# Substitutions in a nanobody designed against cellulose synthase

The target is cellulose synthase from Burkholderiales, possibly a single domain of it.

Target sequence: MNHMSVPQWRPFLSLFAQELTQTLTPGLLGRLMHDTGVRFARQYVLAPAGTVAEMQDVMNHVWRELQWGEVEIDESEIRLVLTHRYAPLRAVFGAENDRWAGAFLEGVYEGWMQQLGADPRLRTTMAGAADASGTMIFSFGA

Starting nanobody, numbered sequentially along the chain: QVQLVESGGGMVQPGGSLRLSCAASGFTFSSAHMSWVRRAPGKGPEWVSTIRPDGSRLYYADSVKGRFTISRDNAKNTLYLQMNSLKPEDTALYYCARLSNVLMLPGKPDHWGQGTQVTVSS

Predicted structure:
Amino acid sequence: MNHMSVPQWRPFLSLFAQELTQTLTPGLLGRLMHDTGVRFARQYVLAPAGTVAEMQDVMNHVWRELQWGEVEIDESEIRLVLTHRYAPLRAVFGAENDRWAGAFLEGVYEGWMQQLGADPRLRTTMAGAADASGTMIFSFGA
Amino acid sequence: QVQLVESGGGMVQPGGSLRLSCAASGFTFSSAHMSWVRRAPGKGPEWVSTIRPDGSRLYYADSVKGRFTISRDNAKNTLYLQMNSLKPEDTALYYCARLSNVLMLPGKPDHWGQGTQVTVSS
């Protein structure tokens, strides 16, 4: 019988993050997080999705399995807007670090959109600051 | 005016086959992402399959993979769904849908027809 342990990594990750922020610039941290997100997307390959609604569903299968919150995708004429709720990023890195920590999700969504057939020149960019609950909004497009 | 007209439905025994057609008019069919959606009695819409404008990518719901084949004939403005190994749970009203185009990705349905009934029973 498998016992699922309570996540034991949060205290370590929070202390490690504190050391990283004292050692590295926000710019370098953002690039590292983005590259980590791209690598994450390569390891967590999505099932094929034939509509934006199905893209949302296959992404949320991954997020639900990992307890990394959820995403809602809305479309406009020229871009997709991805609203990510309940990611554990702020709990680990602190609200003052949302900008560079959110680059992880920029990398993830950028890589996943390419898997789903998007032009590789299109980018995912965090739109403004995270809100009071830690919800992050991303714009995918040019 | 955009029109989508489905046909080819009917009654069939489990394990049987049907081929659905969808005649499209009023838009540039060869530029549109096209999809099949179905509604079982008392249930909401369920996505079945999507095909890109040039047919280069085909997508299927897990429930129909290996049994259904989507195709299109852009010269005839016609979308097809070949349904093999039909099961009672495939019983539904099948709609042909045009999808919005967002960054060359298949968006949400913006037009659909009246549907064609598929009934699978012994």
């Amino acid at each position: 019988m498998n016992h699922m342990s309570v996540p034991q990594w949060r205290p370590f990750l929070s202390l490690f993050a504190q050391e990283l922020t004292q050692t590295l610039t926000p710019g370098l941290l953002g690039r590292l997080m983005h590259d980590t997100g791209v690598r994450f997307a390569r390891q967590y390959v999505l099932a094929p999705a034939g509509t934006v609604a199905e893209m949302q569903d296959v992404m949320n299968h991954v997020w639900r399995e990992l307890q990394w919150g959820e995403v809602e995708i809305d479309e406009s004429e020229i871009r997709l807007v991805l609203t990510h709720r309940y990611a554990p990023l702020r709990a680990v890195f602190g609200a003052e670090n949302d900008r560079w920590a959110g680059a992880f999700l920029e990398g993830v969504y950028e890589g996943w959109m390419q898997q789903l057939g998007a032009d590789p020149r299109l980018r995912t960019t965090m739109a403004g600051a995270a809100d009071a609950s830690g919800t992050m909004i991303f714009s995918f497009g040019a | 005016q955009v029109q989508l007209v489905e046909s080819g439905g009917g009654m069939v025994q489990p394990g049987g086959s049907l081929r659905l057609s969808c005649a499209a008019s009023g838009f540039t069919f060869s530029s549109a992402h096209m999809s099949w959606v179905r509604r079982a009695p008392g249930k909401g819409p369920e996505w079945v399959s999507t095909i890109r404008p040039d047919g280069s990518r085909l997508y299927y719901a897990d429930s129909v993979k290996g049994r259904f084949t989507i195709s299109r004939d852009n010269a005839k403005n016609t979308l097809y769904l070949q349904m093999n190994s039909l099961k009672p749970e495939d019983t539904a009203l099948y709609y042909c849908a045009r999808l919005s185009n967002v960054l060359m990705l298949p968006g949400k349905p913006d037009h659909w027809g009246q549907g064609t009934q598929v009934t699978v029973s012994s």

All structures here are modeled, so every effect on binding is a prediction rather than a measurement.

The first candidate is M104G, in the nanobody's CDR3 loop, where Met104 has no lasting contact with the target. The predicted effect on affinity is beneficial, and this candidate becomes the incumbent, the design on which further substitutions are made. Gly104 makes no lasting contact either, so contacts do not explain the gain. Glycine may let the loop bend more comfortably.

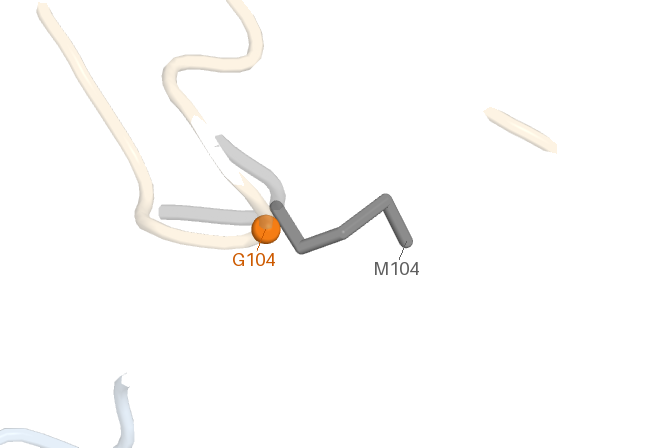
M104G, with the old side chain gray and the new residue orange; target residues, otherwise blue, are too distant to appear. Throughout, dashed lines are the polar contacts of just the one model drawn; some don't hold up in repeat predictions, and the text doesn't count them.

P106M replaces a CDR3 proline that rests against the target's Gly50 and Met55 and shares a backbone hydrogen bond with its Val52. The substitution is predicted to be highly unfavorable for binding. No reliable bound pose emerges, perhaps because proline's ring holds the backbone in a shape that flexible methionine cannot maintain.

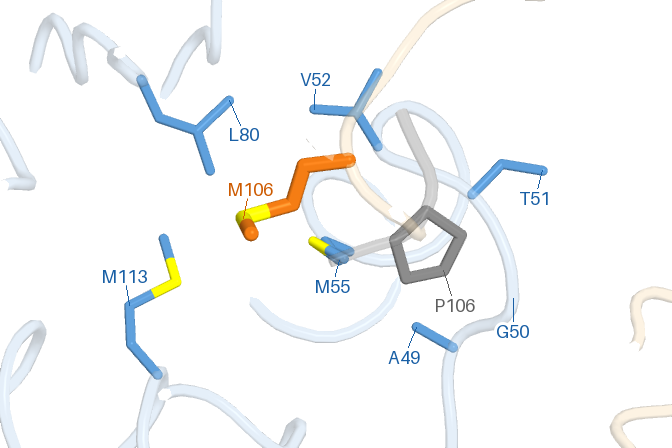
P106M overlaid on the incumbent's pose, near target Gly50, Val52 and Met55.

L99V+G107T changes two CDR3 residues: Leu99 grazes the target's Gly50 and Thr51, while Gly107 hydrogen-bonds to its Val52, backbone to backbone. The pair is predicted to weaken binding greatly, and the nanobody cannot be placed with confidence. Threonine may crowd a close backbone approach, though neither change is tested alone.

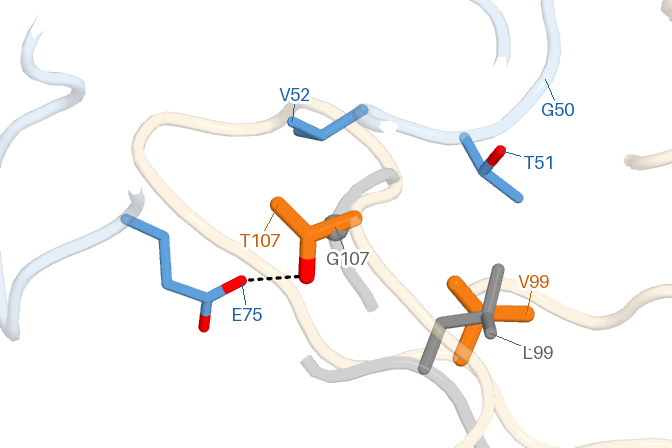
L99V+G107T with target Gly50, Thr51, Val52 and Glu75.

P106V returns to the nanobody's proline beside target Gly50, Val52 and Met55. The expected effect on affinity is severely detrimental, with no convincing complex. Valine is nonpolar and close to proline in size, which suggests that the ring itself matters.

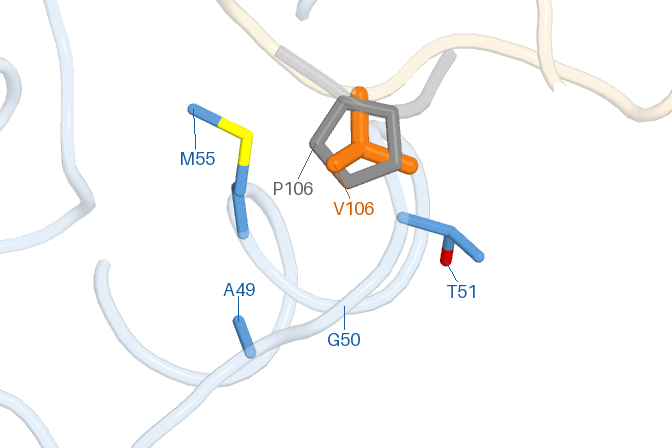
P106V with target Ala49, Gly50, Thr51 and Met55.

V102Y+G107Y puts two aromatic rings into CDR3. Val102 lies against target Glu75, Arg79 and Leu80, and Gly107 bonds to the backbone of target Val52. The combination is computed to be very unfavorable for binding. Its placement is uncertain, and either tyrosine could be too bulky for the space.

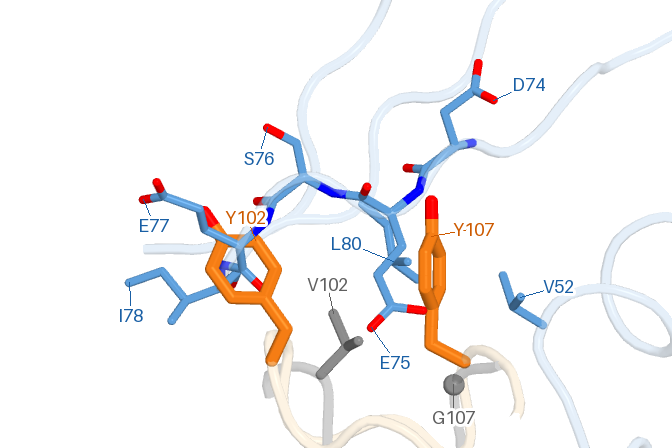
V102Y+G107Y overlaid on the incumbent's pose, near target Val52, Glu75 and Leu80.

L105V shortens a CDR3 leucine that nestles against target Met55, Gly117 and Ala118. In the computational screen, it is predicted to weaken binding. Val105 keeps target Met55 and Ala118 but trades Gly117 for Phe140. Elsewhere, the nanobody's Arg57 gains a hydrogen bond to the backbone of target Gln115, its Leu103 reaches target Gly141, and its Gly107 loses the bond to target Val52. Despite the added contacts, leucine's longer reach probably fits better.

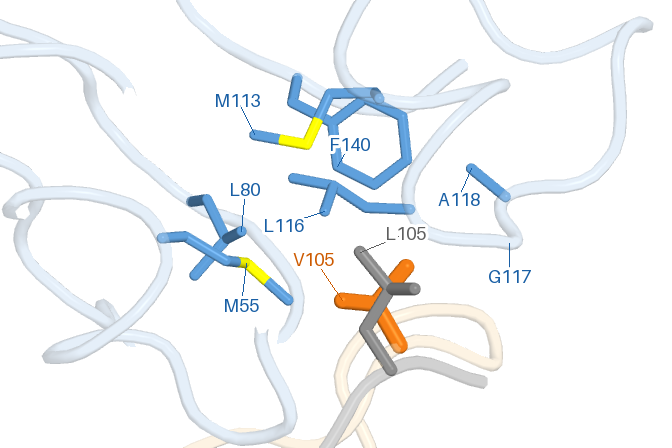
L105V with target Met55, Gly117, Ala118 and Phe140.

L105Y+P106L alters the CDR3 neighbors that both touch target Met55 and between them reach its Gly50, Val52, Gly117 and Ala118. The modeled effect on affinity is strongly detrimental. No dependable pose results, which could reflect tyrosine's bulk, the missing proline ring or both.

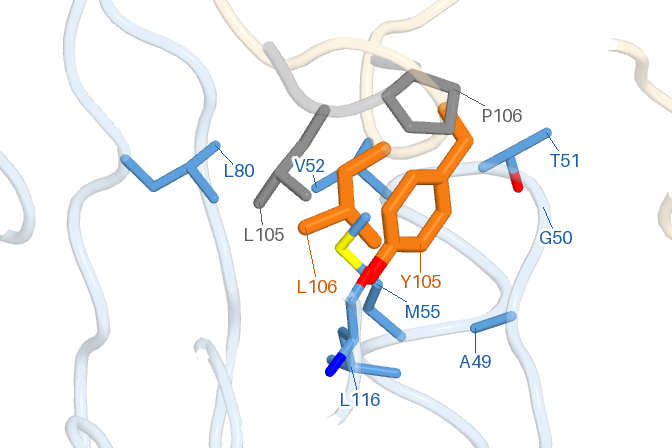
L105Y+P106L overlaid on the incumbent's pose, near target Gly50, Val52 and Met55.

L99V+S100T trims the nanobody's Leu99, which brushes target Gly50 and Thr51, and adds a methyl group to its Ser100, which hydrogen-bonds to target Glu75. The pair is predicted to be about neutral for binding, so the incumbent stays. Val99 has no steady contact, while Thr100 keeps the hydrogen bond and also leans on Glu75. The nanobody's Arg57 gains a bond to the backbone of target Gln115, and its Leu105 reaches target Phe140. Threonine's hydroxyl appears to do serine's job. Valine's tolerance here also hints that G107T was the problem in L99V+G107T.

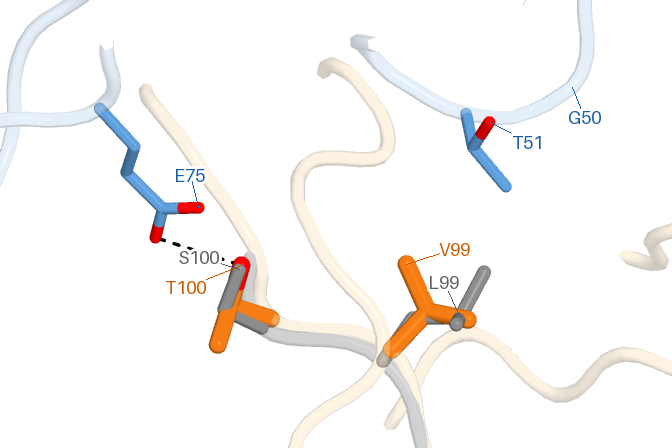
L99V+S100T with target Gly50, Thr51 and Glu75.

L103Y+L105E replaces two CDR3 leucines. In the incumbent, Leu103 touches target Leu122 and Phe140, and Leu105 touches target Met55, Gly117 and Ala118. The screen predicts much weaker binding and finds no trustworthy pose. Burying a charge or a larger, hydroxyl-bearing ring against this nonpolar surface is probably costly.

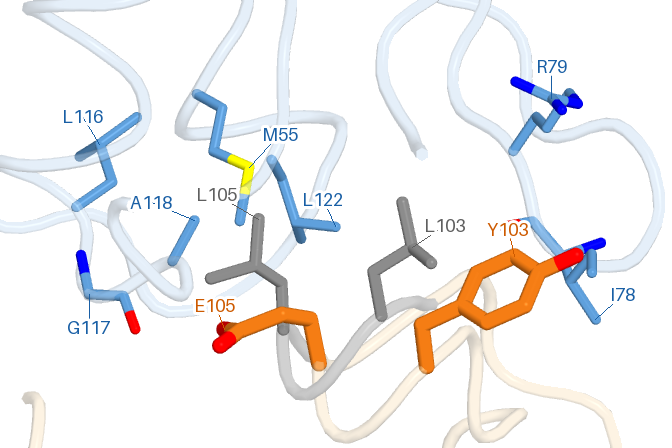
L103Y+L105E overlaid on the incumbent's pose, near target Met55, Ala118 and Leu122.

R52Y+K108Y spans two loops. In CDR2, Arg52 hydrogen-bonds to the backbone of target Leu116. In CDR3, Lys108 lies along target Glu75 and bonds to it through its own backbone. The predicted effect on affinity is highly detrimental, and the binding mode is unresolved. Rigid rings may be poor replacements for these flexible, positive side chains, though their effects cannot be separated.

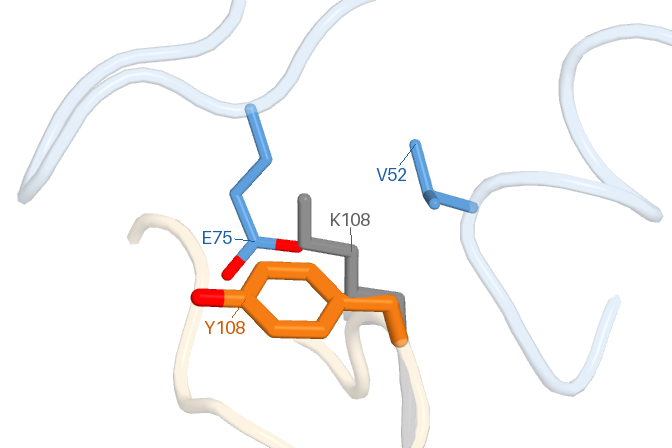
K108Y overlaid on the incumbent's pose, near target Val52 and Glu75.

F29I+K108N changes Phe29 in CDR1, which has no steady target contact, along with the lysine beside target Glu75. The pair is expected to be very unfavorable for binding. Asn108 keeps the backbone bond to Glu75 and adds another hydrogen bond, but the packing is gone, as is the bond from the nanobody's Gly107 to target Val52. Lysine's charge and length may be worth more than the added bond, or replacing Phe29 may disturb the nanobody's fold.

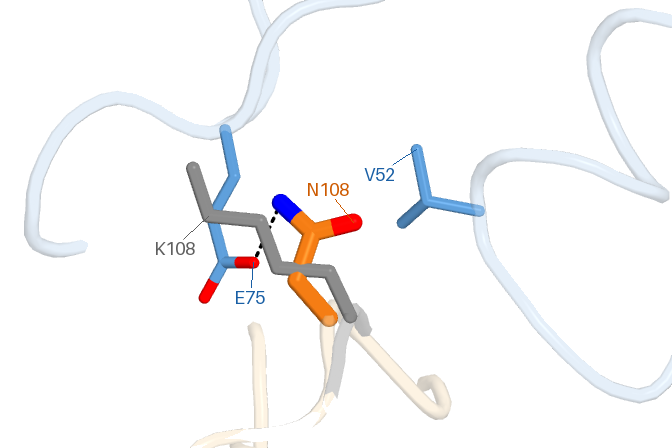
K108N with target Val52 and Glu75.

P106D puts an acid in place of the CDR3 proline that meets target Gly50, Val52 and Met55. It is predicted to weaken binding sharply, leaving no credible pose. Charge beside Met55 may hurt, but the similar results with methionine and valine point to the lost ring as the shared cause.

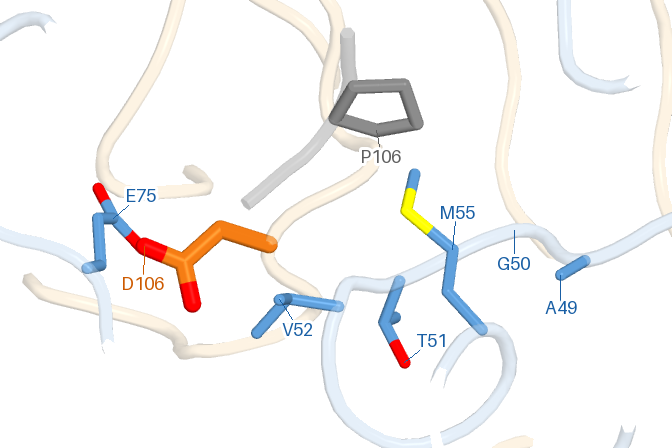
P106D overlaid on the incumbent's pose, near target Gly50, Val52 and Met55.

Y59F removes the hydroxyl from a CDR2 tyrosine lying across target Pro48, Ala49 and Gly50. The computed effect on affinity is detrimental. Phe59 keeps those partners, and the nanobody's Pro106 adds target Thr51, so the contacts leave the decline unexplained.

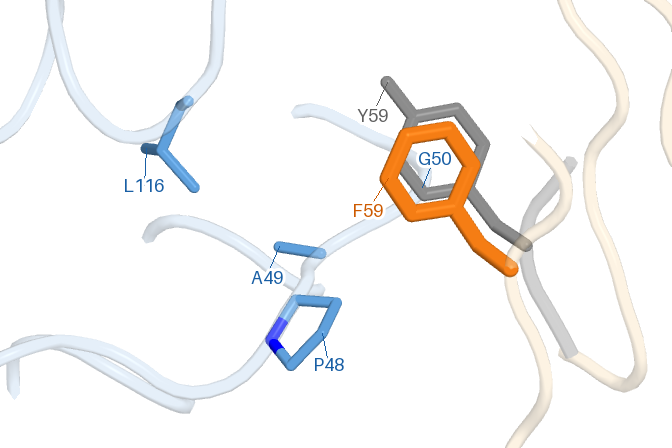
Y59F with target Pro48, Ala49, Gly50 and Leu116.

R57F replaces a CDR2 arginine that only skims target Gln115, Leu116 and Gly117. It is predicted to be strongly unfavorable for binding, and the model settles on no clear complex. This stretch of target may prefer a flexible hydrogen-bond donor nearby, although such light contact hardly accounts for so large an effect.

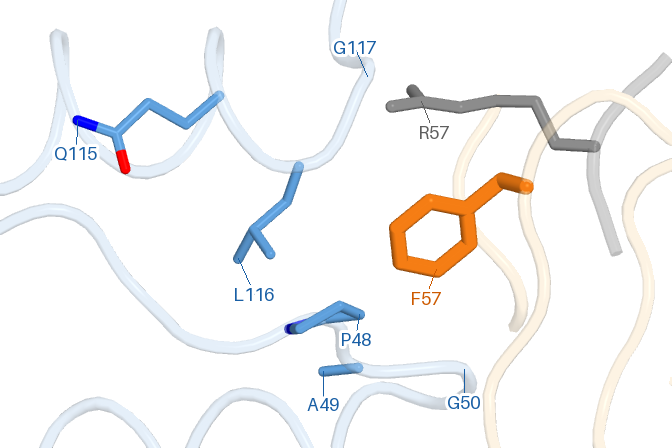
R57F with target Gln115, Leu116 and Gly117.

S56R+S100R turns two serines into arginines. Ser56 in CDR2 has no lasting target contact, while Ser100 in CDR3 hydrogen-bonds to target Glu75. The pair is predicted to strengthen binding, and both substitutions join M104G in the incumbent. Arg56 finds no steady partner, but Arg100 forms a salt bridge with target Glu75 and a hydrogen bond to the backbone of target Ser76.

Other CDR3 contacts shift too. Target Arg79 now meets Leu103 instead of Val102, Pro106 trades target Gly50 for Thr51, and Gly107 gives up its bond to target Val52, which therefore seems dispensable. Pairing a long, positive side chain with the acidic Glu75 is a plausible source of the gain, but neither arginine is tested alone.

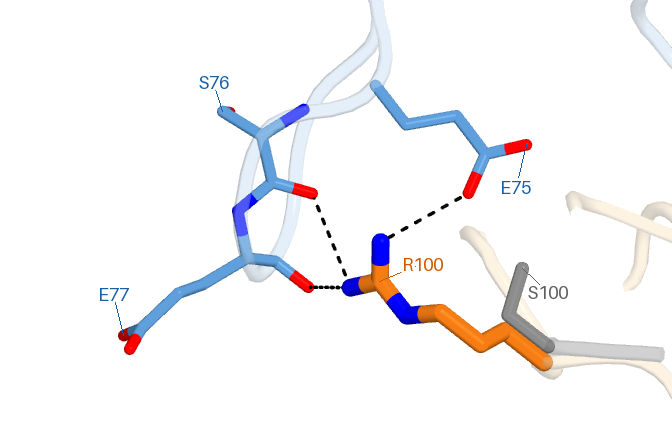
S100R with target Glu75, Ser76 and Glu77.

R52I, made on this new incumbent, replaces the CDR2 arginine that bonds to the backbone of target Leu116. The predicted effect on affinity is severely detrimental. Ile52 holds no steady contact, although the nanobody's Pro106 regains target Gly50. Isoleucine's side chain is shorter and cannot donate a hydrogen bond, which likely underlies the loss.

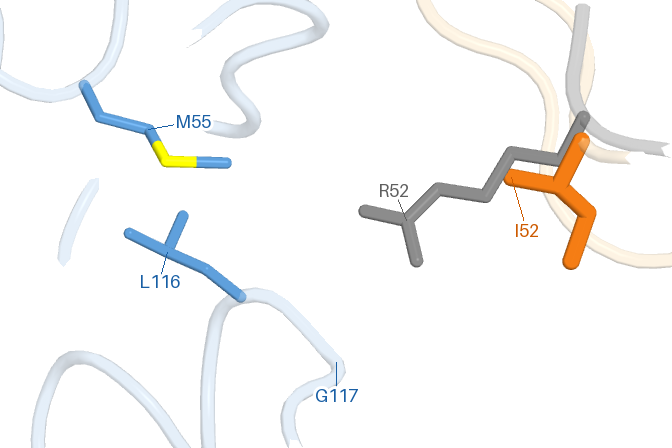
R52I with target Met55, Leu116 and Gly117.

R52K+L105K places lysines at the nanobody's Arg52, the partner of target Leu116, and its Leu105, which sits against target Met55, Gly117 and Ala118. The pair is modeled as very unfavorable for binding, with no well-defined pose. Lysine may fail to reproduce arginine's bonding geometry at 52, or bring unwelcome charge to the nonpolar patch at 105.

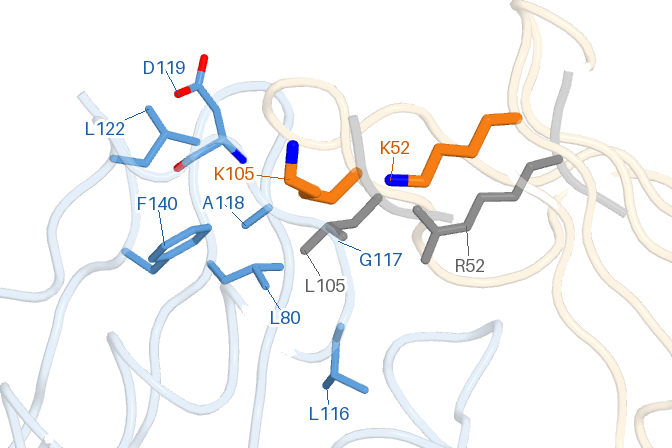
R52K+L105K with target Leu116, Gly117, Ala118 and Phe140.

R52T swaps the same arginine, with its bond to target Leu116, for a small polar residue. The screen predicts weaker binding, though the drop is smaller than with isoleucine. Thr52 makes no lasting contact, and the nanobody's Pro106 again picks up target Gly50. Threonine is probably too short to reach the target backbone; the contacts do not explain why it costs less than isoleucine.

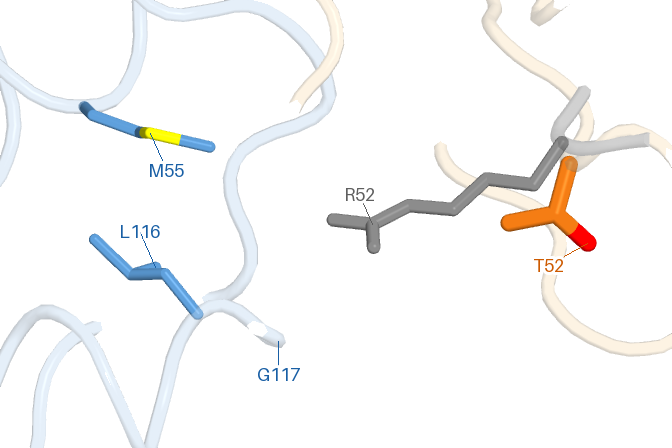
R52T with target Met55, Leu116 and Gly117.

The best design overall is M104G+S56R+S100R. It is predicted to bind far better than the starting nanobody, with moderate confidence in the modeled interface.

Final sequence: QVQLVESGGGMVQPGGSLRLSCAASGFTFSSAHMSWVRRAPGKGPEWVSTIRPDGRRLYYADSVKGRFTISRDNAKNTLYLQMNSLKPEDTALYYCARLRNVLGLPGKPDHWGQGTQVTVSS

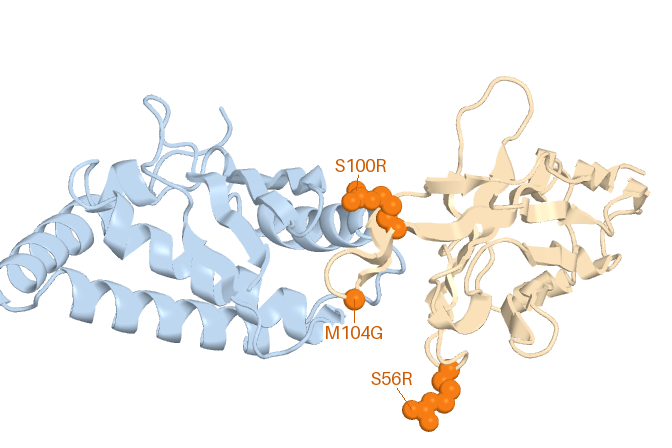
The final complex, with the target pale blue, the nanobody pale orange and M104G+S56R+S100R as orange spheres.

Against this target, the predictions favor a CDR3 with a closely fitted nonpolar center. That means proline at 106 beside target Val52 and Met55, and leucine at 105 against target Met55, Gly117 and Ala118. The nanobody's Val102 and Leu103 extend this surface toward target Leu80, Leu122 and Phe140, though they are varied only in pairs. Glycine is preferred to methionine at 104, and glycine probably suits 107 too.

Around that center, the predictions favor long, positive side chains on the nanobody: Arg52 reaching the backbone of target Leu116, Arg57 nearby and, on the evidence of paired changes, Arg100 (introduced with Arg56) and Lys108 at target Glu75. Tyrosine is preferred to phenylalanine at 59, where it joins the nanobody's unvaried Trp47 and Thr50 around target Gly50. The models argue against replacing Pro106, shortening Arg52 or Leu105, and adding bulk or charge to the nonpolar center of CDR3.